# Mutations in a minibinder against fertilization-independent endosperm protein

## The starting design

The starting design was a 92-residue minibinder modelled against fertilization-independent endosperm protein from Pentapetalae.

Target sequence: MSILSNSGIFCALTYFLLFEQSFVGHGDSVNEIRTQPLKPSLVVSASKDESVRLWNVHTGVCILIFAGAGGHRNEVLSVDFHPSDMYRIASCGMDNTVKIWSMKEFWPSVEKSFTWTDLPSKFPTKYVQFPVFIASVHSNYVDCNRWLGDFVLSKSVDNEIVLWEPRTKDQSPGEGTVDILQKYPVPECDIWFIKFSCDFHYNAAAIGNREGKIFVWELQTSPPSLIARLSHAQSKSPIRQTAMSFDGSTILSCCEDGTIWRWDAVSSSSSSSSSQV

Starting binder sequence: MSDLSELARARNLEFLQRLLEFLLNIEVSDDDDDGRERSAELPTVDANGNEVLQEVVVSEKRLDDVESDSEREWRPNPFTVRPTGRTRRLPR

A model of the two together, with the target as the first chain:
Amino acid sequence: MSILSNSGIFCALTYFLLFEQSFVGHGDSVNEIRTQPLKPSLVVSASKDESVRLWNVHTGVCILIFAGAGGHRNEVLSVDFHPSDMYRIASCGMDNTVKIWSMKEFWPSVEKSFTWTDLPSKFPTKYVQFPVFIASVHSNYVDCNRWLGDFVLSKSVDNEIVLWEPRTKDQSPGEGTVDILQKYPVPECDIWFIKFSCDFHYNAAAIGNREGKIFVWELQTSPPSLIARLSHAQSKSPIRQTAMSFDGSTILSCCEDGTIWRWDAVSSSSSSSSSQV
Amino acid sequence: MSDLSELARARNLEFLQRLLEFLLNIEVSDDDDDGRERSAELPTVDANGNEVLQEVVVSEKRLDDVESDSEREWRPNPFTVRPTGRTRRLPR
Repeated sequence: MSILSNSGIFCALTYFLLFEQSFVGHGDSVNEIRTQPLKPSLVVSASKDESVRLWNVHTGVCILIFAGAGGHRNEVLSVDFHPSDMYRIASCGMDNTVKIWSMKEFWPSVEKSFTWTDLPSKFPTKYVQFPVFIASVHSNYVDCNRWLGDFVLSKSVDNEIVLWEPRTKDQSPGEGTVDILQKYPVPECDIWFIKFSCDFHYNAAAIGNREGKIFVWELQTSPPSLIARLSHAQSKSPIRQTAMSFDGSTILSCCEDGTIWRWDAVSSSSSSSSSQV
Repeated sequence: MSDLSELARARNLEFLQRLLEFLLNIEVSDDDDDGRERSAELPTVDANGNEVLQEVVVSEKRLDDVESDSEREWRPNPFTVRPTGRTRRLPR
């Protein structure tokens, strides 16, 4: 049953709060993990130790560590694989930056990880010290980033998600300029550590706020359209993460009070234009 | 730094993905009786690093018919999720 989102969008925060002792037992060093949509054995992790790591979870090896002179200077909060370029990832975190990395020079190590038969600890893990692009779009922690084609969605604590494009022409690997393409307002979303999610086709993004409300923005239109605002009198605690079904018709939210809310779009099939073919 | 801990985290996110898939596909009960609990065994890694199937119980909460701005277009269904004390090793 793989009609669900392949992005690995998880309600990790709510489950982490509920199961930390029974699930992992001890201090969690990871803030987010994502699966490569084109090579599902490949996983990237955003770590509290200021690194991003690439794993082959089938063979159990750590292939690459994105850290060093050009790396993040505080916890990494979010990481994402480019949807069509297997070599690119974007990471963001508590140093207020989004960094774009390329694995192209290191791809032979990725290939070796698929056929590795020795102990995983013996794999010759390599360091990737320099991103190919550094963006300073935000002035505070960047909680979440996701690719939208070659564009990037990211958010801080400014009550908005920002869609932007890196200018990667002949810029050096250092800090570059960005083109801001769109902003998606999200009221009362001004506390740290709220993530947004997207449906499989990237037609919509869902994000919760500190009042327990969910906002759903249409992503691929101009001007942007707020498709839904989900609220209920009994949903009042902050929502840290959401998840969307494949077609965006079901949304889960993970509330600080330990509840998970599922919202199903009211079917129009019972009231639809059944006279059309 | 903690290579083993991060790998265990990667496998535990499979658990979360499977839980999300379970929650997204659970049939919401029309009957207001004891059909509001479901259980599943989901793969995860225990504190010792063993691959196990963890039993979880998902309970629907009944909502009052109090007005909601969004309920006309979206049906809300709150759940709670709890692990039970039951695990078993995954088949090899």

The binder's first helix ran from target Val30, Ile33 and Trp55 to a nonpolar patch around target Leu252. Its fourth strand paired backbone to backbone with target Ile260, Arg262 and Asp264, while binder Trp74 lay against target Leu230, Ile251 and Trp263.

All structures and binding outcomes here were computed predictions, and none was measured in an assay. Each candidate was compared with the parent, the best design up to that point. Mutations were always in the binder, and the residues named as their contacts belonged to the target.

## The first helix and the edges of the interface

Candidate 1 combined p.Met1Gln, p.Ala47Met and p.Val56Ala. Met1 had grazed target Arg53, while Ala47 in a loop and Val56 in the second strand had no consistent contact. With these mutations engineered in, the target was predicted to find the binder a far looser partner, and the parent was kept. No reliable pose emerged. The old contacts did not explain this, and no single mutation could be blamed.

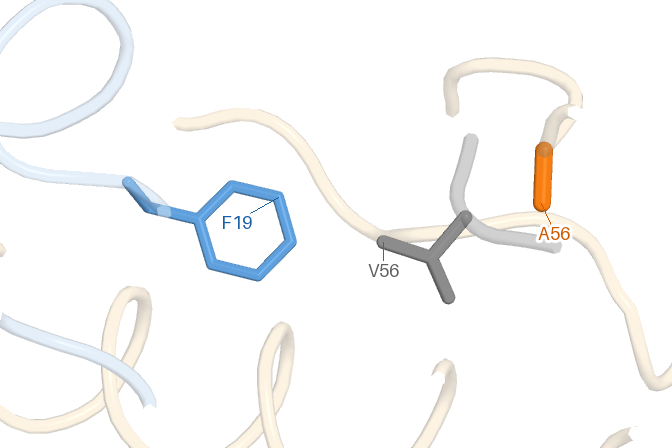
The p.Val56Ala site near target Phe19, with the variant overlaid on the parent's pose (old side chain gray, new one orange, target residues blue). These views use one predicted model apiece and draw its polar contacts as dashes; some don't hold up in repeat predictions, and the text doesn't count them.

Candidate 2 made one change, p.Ala47Val, at the loop position that lacked a regular partner. The predicted outcome for binding was essentially no change, and the mutation was dropped. The pose moved, but valine also stayed clear of the target, so its extra bulk probably had nothing to bury against.

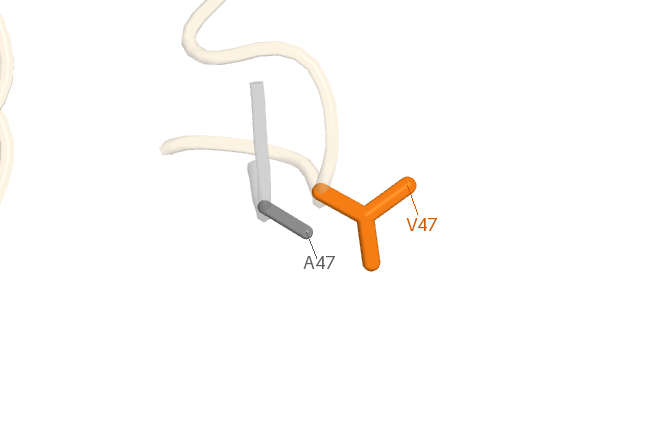
The p.Ala47Val site, with the old binder overlaid on the new pose and no target residue near enough to draw.

Candidate 3 carried p.Arg9Gln in the first helix, where arginine had rested against target Phe16, Asp28 and Val30 and formed a salt bridge with Asp28. The computed outcome for engagement of the target was an improvement, and this became the parent. In a shifted pose, Gln9 hydrogen-bonded to target Ser29 and still touched Val30, although binder Leu20 left target Leu252. A shorter, neutral side chain may have fitted this target loop better, and an exposed salt bridge is often worth little because water competes for both charges.

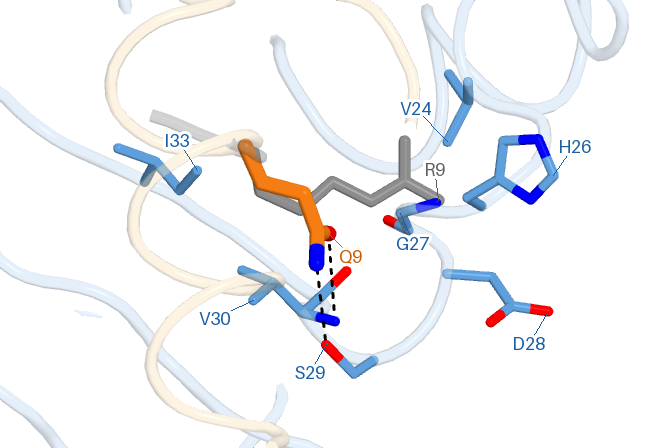
The p.Arg9Gln site with target Asp28, Ser29, Val30 and their neighbors.

Candidate 4 introduced p.Val81Ser in the fourth strand, where valine had only brushed target Ile260. Once this variant was adopted, the binder was expected to hold the target far more loosely, so the parent stood. No dependable pose was found. So faint a contact could hardly explain the loss, but valine favors strands more than serine does and may have supported the binder's own structure.

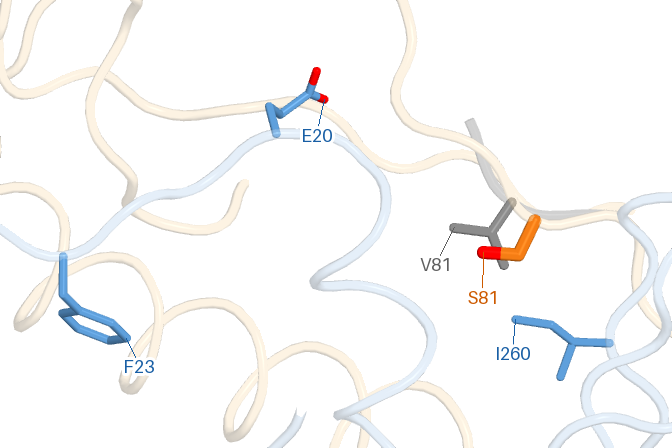
The p.Val81Ser site with target Glu20, Phe23 and Ile260.

Candidate 5 placed p.Asn25Tyr at the end of the first helix, where asparagine had lightly touched target Arg262. On this prediction, the mutation made binding weaker, and it was discarded. Tyr25 lay against target Ser245 and hydrogen-bonded to the backbone of Phe246. The pose shifted, bringing binder Leu20, Leu24 and Val28 against target Leu252, Met244 and Arg262, respectively. These gains did not account for the decline, though accommodating the ring may have carried a cost.

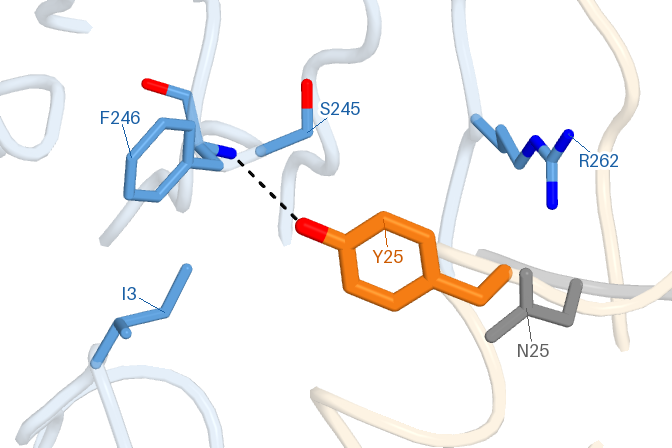
The p.Asn25Tyr site with target Ile3, Ser245, Phe246 and Arg262.

Candidate 6 returned to the unengaged loop alanine with p.Ala47Lys. With lysine engineered in, the target was predicted to find the binder much the same partner, and the parent was retained. Lys47 made no lasting contact, suggesting that a charge here, like the earlier valine, simply faced solvent.

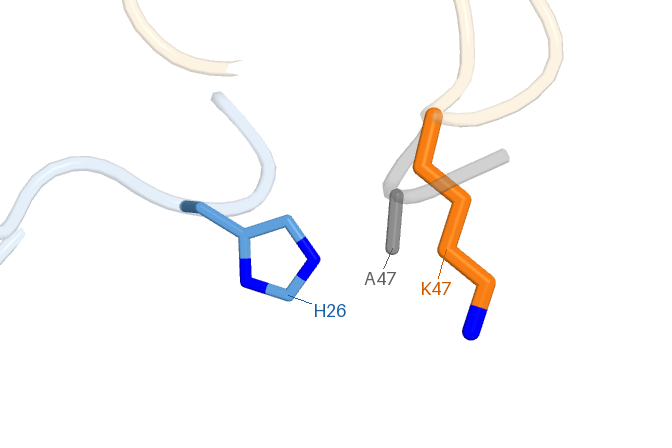
The p.Ala47Lys site with target His26.

Candidate 7 carried p.Glu6Gln early in the helix. Glutamate had lain against target Val30 and Trp55 and formed a salt bridge with Arg53, but also sat near the like-charged Asp49. The modelled outcome for binding was about unchanged, and Glu6 stayed. Gln6 touched target Val30, Arg53 and Trp55 and hydrogen-bonded to Asp49. Removing the charge probably gave up an attraction and relieved a repulsion in similar measure.

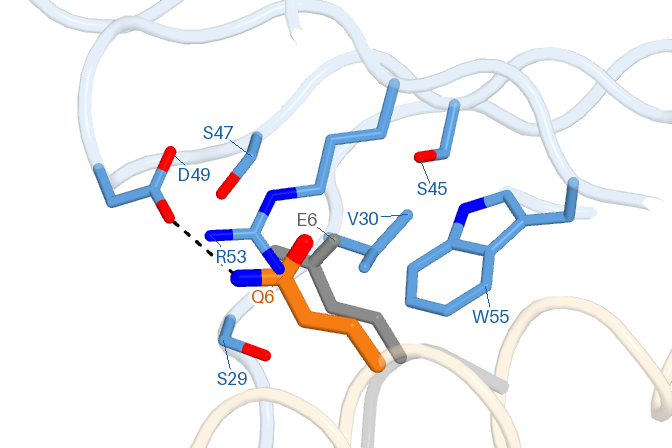
The p.Glu6Gln site with target Val30, Asp49, Arg53 and Trp55 among the surrounding residues.

## The surface around target Trp261

Candidate 8 paired p.Leu63Met with p.Pro78Arg. Leu63, in a loop, had touched target His232 and Trp261, and Pro78, in the fourth strand, had rested on the same tryptophan. The predicted outcome for engagement was an improvement, and both mutations entered the parent. Met63 kept its predecessor's partners and reached target Gln234, while Arg78 hydrogen-bonded to Gln234 and lay along Thr259 and Trp261. As the pose adjusted, binder Leu13 met target Val30, Leu20 regained Leu252, and Val28 met Arg262. Long, flexible side chains plausibly covered the tryptophan while reaching its polar surroundings, but neither mutation was tested alone.

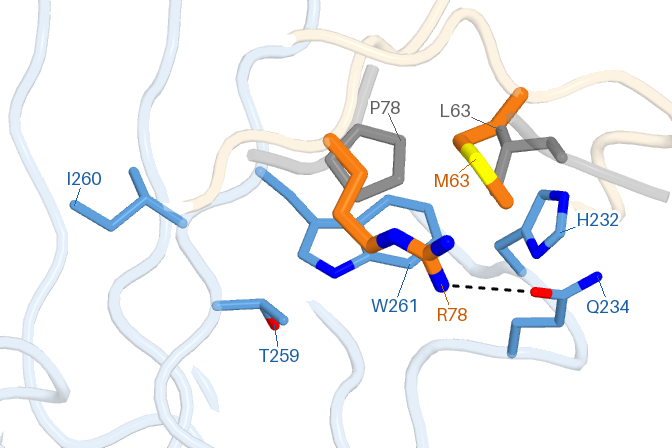
The p.Leu63Met and p.Pro78Arg sites with target His232, Gln234, Thr259, Ile260 and Trp261.

## The helix face from target Val30 to Leu252

Candidate 9 introduced p.Leu13Met, replacing a leucine that sat against target Val30 and Ile33. Once methionine was adopted, the binder was predicted to bind about as before, and the parent remained. Met13 touched target Glu32 and Ile33. Binder Asn12 gained target Phe23, while Glu6 lost Val30. One nonpolar arrangement appeared to have been traded for a comparable one.

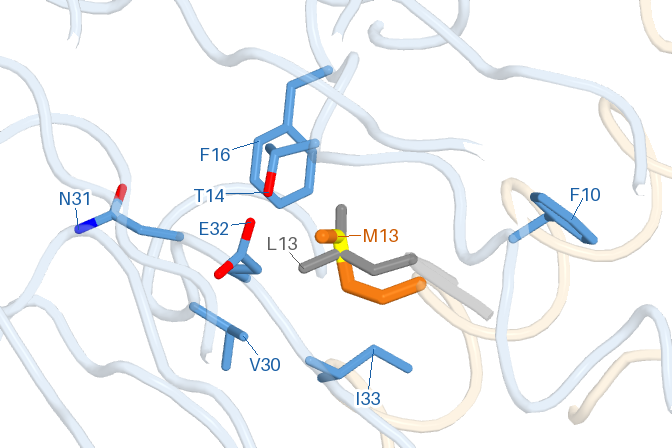
The p.Leu13Met site with target Val30, Glu32, Ile33 and nearby residues.

Candidate 10 combined p.Leu13Ile, at the same contact with target Val30 and Ile33, and p.Val81Arg, at the marginal contact with Ile260. On this prediction, the pair weakened binding, and neither was kept. Ile13 touched the target's own Leu13 and Ile33, and Arg81 lay against target Phe19. Binder Leu24 exchanged target Ser245 for Ile9, Val28 left Arg262, and Arg11 lost a hydrogen bond to the backbone of Val57. Isoleucine's branching suits helices less well, and losing Val81 had been costly before, so either mutation could have contributed.

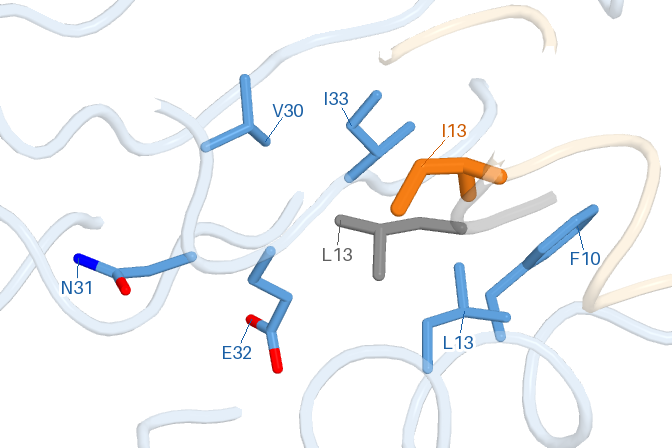
The p.Leu13Ile site with target Leu13, Val30, Ile33 and their neighbors.

Candidate 11 comprised p.Glu6Val, p.Glu14Met and p.Asp65Gly. Glu6 had touched target Val30 and Trp55 while lying between the opposing charges of Arg53 and Asp49. Glu14 had grazed Ile33, and Asp65, in a loop, had grazed His232. With all three engineered in, the target was expected to find the binder an essentially unchanged partner, so none was retained. Val6 kept only target Trp55, Met14 settled against Ile33, and Gly65 remained marginal. Binder Glu67 swapped packing on target Ser231 for a backbone hydrogen bond to it. Small gains and losses may have cancelled.

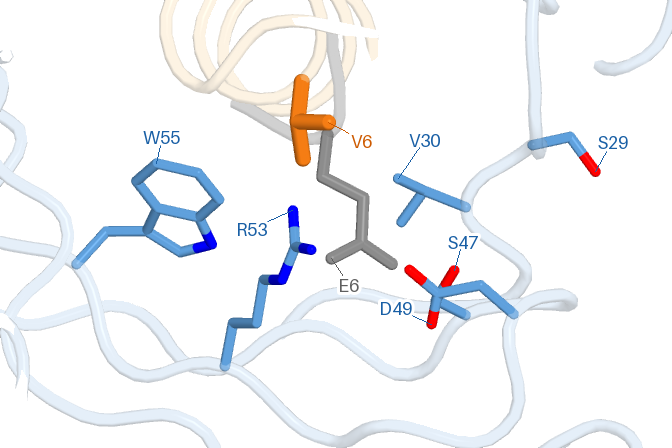
The p.Glu6Val site with target Val30, Asp49, Arg53, Trp55 and adjacent serines.

Candidate 12 made two changes, p.Leu13Glu at the contact with target Val30 and Ile33, and p.Ala47Leu in the unengaged loop. The computed outcome for binding was no clear change, and the parent was kept. Glu13 preserved both contacts, perhaps through the nonpolar stem of its side chain, and Leu47 reached target Phe23. Binder Glu6 lost Val30 and its salt bridge with Arg53. Position 13 seemed exposed enough to tolerate a charge, although Leu47 could have masked a penalty.

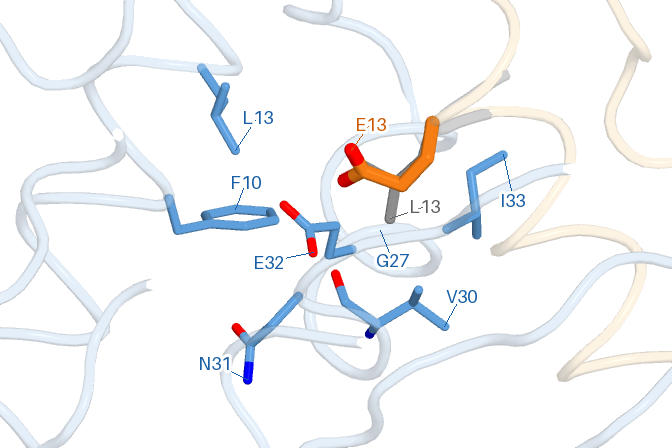
The p.Leu13Glu site with target Val30, Glu32, Ile33 and surrounding residues.

Candidate 13 joined p.Ser5Thr and p.Leu24Phe. Ser5 had no regular partner, whereas Leu24 nestled against target Met244, Ser245, Thr250 and Leu252, with its backbone hydrogen-bonded to Arg262. The predicted outcome for engagement was about the same, and both were dropped. Thr5 stayed free, and Phe24 added target Ile9 and Ala243 to the existing contacts. However, the pose shifted, and binder Leu7 lost target Trp55 and Gly60 while Arg11 lost its bond to Val57. A fuller fit at one end of the helix may have been offset at the other.

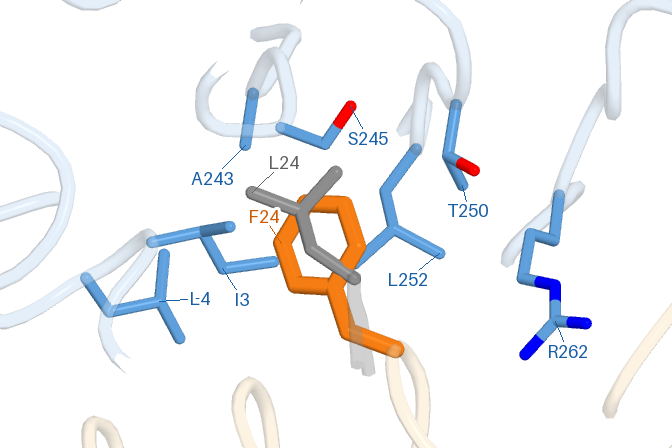
The p.Leu24Phe site with target Ala243, Ser245, Thr250, Leu252 and Arg262 among the residues drawn.

Candidate 14 brought together p.Asn12Leu, p.Glu14Leu and p.Ile26Leu. In the helix, Asn12 had skimmed target Glu20 and Val24, and Glu14 had skimmed Ile33. Just beyond it, the backbone of Ile26 had hydrogen-bonded to Arg262. Once this variant was adopted, the binder was predicted to bind more tightly, and it became the parent. Leu12 rested on target Leu17, Leu14 rested on Ile33, and Leu26 kept the backbone bond, while binder Glu67 lost its packing against Ser231. Helix-favoring leucines facing nonpolar target residues offered a likely explanation. The credit could not be divided, particularly as Met14 had also reached Ile33 in a candidate with no net gain.

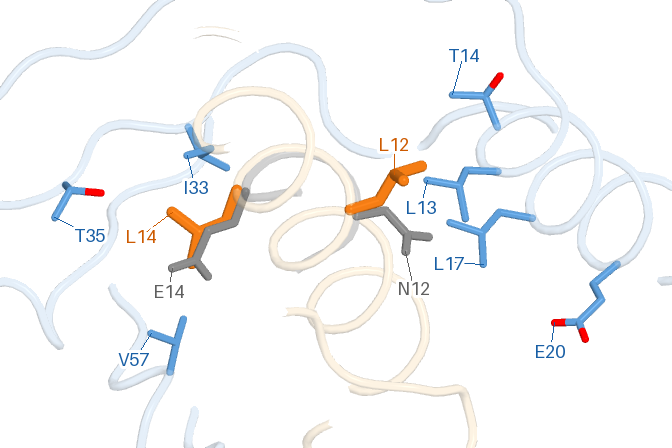
The p.Glu14Leu and p.Asn12Leu sites with target Leu17, Glu20, Ile33 and nearby residues.

## The resulting design and the target's preferences

Candidate 14 was the best design overall, carrying p.Arg9Gln, p.Asn12Leu, p.Glu14Leu, p.Ile26Leu, p.Leu63Met and p.Pro78Arg. Its interface was modelled with confidence, and its predicted binding was far better than that of the starting design.

Final binder sequence: MSDLSELAQARLLLFLQRLLEFLLNLEVSDDDDDGRERSAELPTVDANGNEVLQEVVVSEKRMDDVESDSEREWRPNRFTVRPTGRTRRLPR

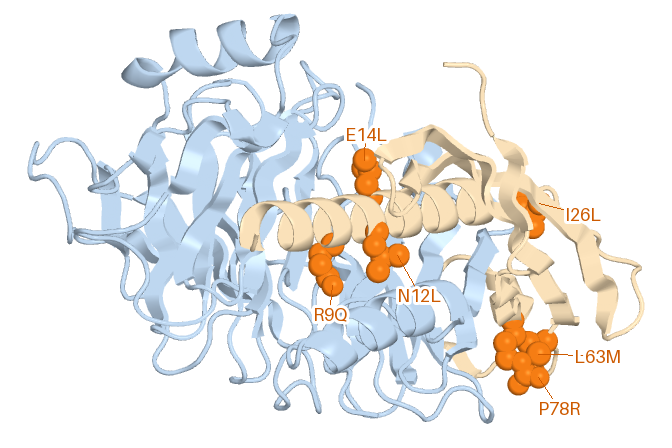
The whole final complex, with the target pale blue, the binder pale orange and side chains that differ from the start shown as orange spheres.

The predictions favored a helix with a broad nonpolar face. Binder leucines 12 to 14 covered target Leu17, Val30 and Ile33, and leucines 20, 23 and 24 surrounded target Leu252. Neutral glutamine was preferred to arginine at binder position 9, beside target Ser29. On the other side of the interface, methionine at binder position 63 and arginine at 78 were favored as a pair over target Trp261 and Gln234. The fourth strand's backbone pairing with target Ile260, Arg262 and Asp264 persisted from start to finish, as did the seating of binder Trp74 against target Ile251 and Trp263, although that tryptophan was never varied.

Binder positions 6, 13 and 47 accepted several side chains without predicted benefit, and phenylalanine at 24 offered no evident advantage. The predictions argued against tyrosine at 25 and against replacing Val81, most clearly with serine. They also advised against the combination of p.Met1Gln, p.Ala47Met and p.Val56Ala, a caution that residues making little contact with this target could still matter.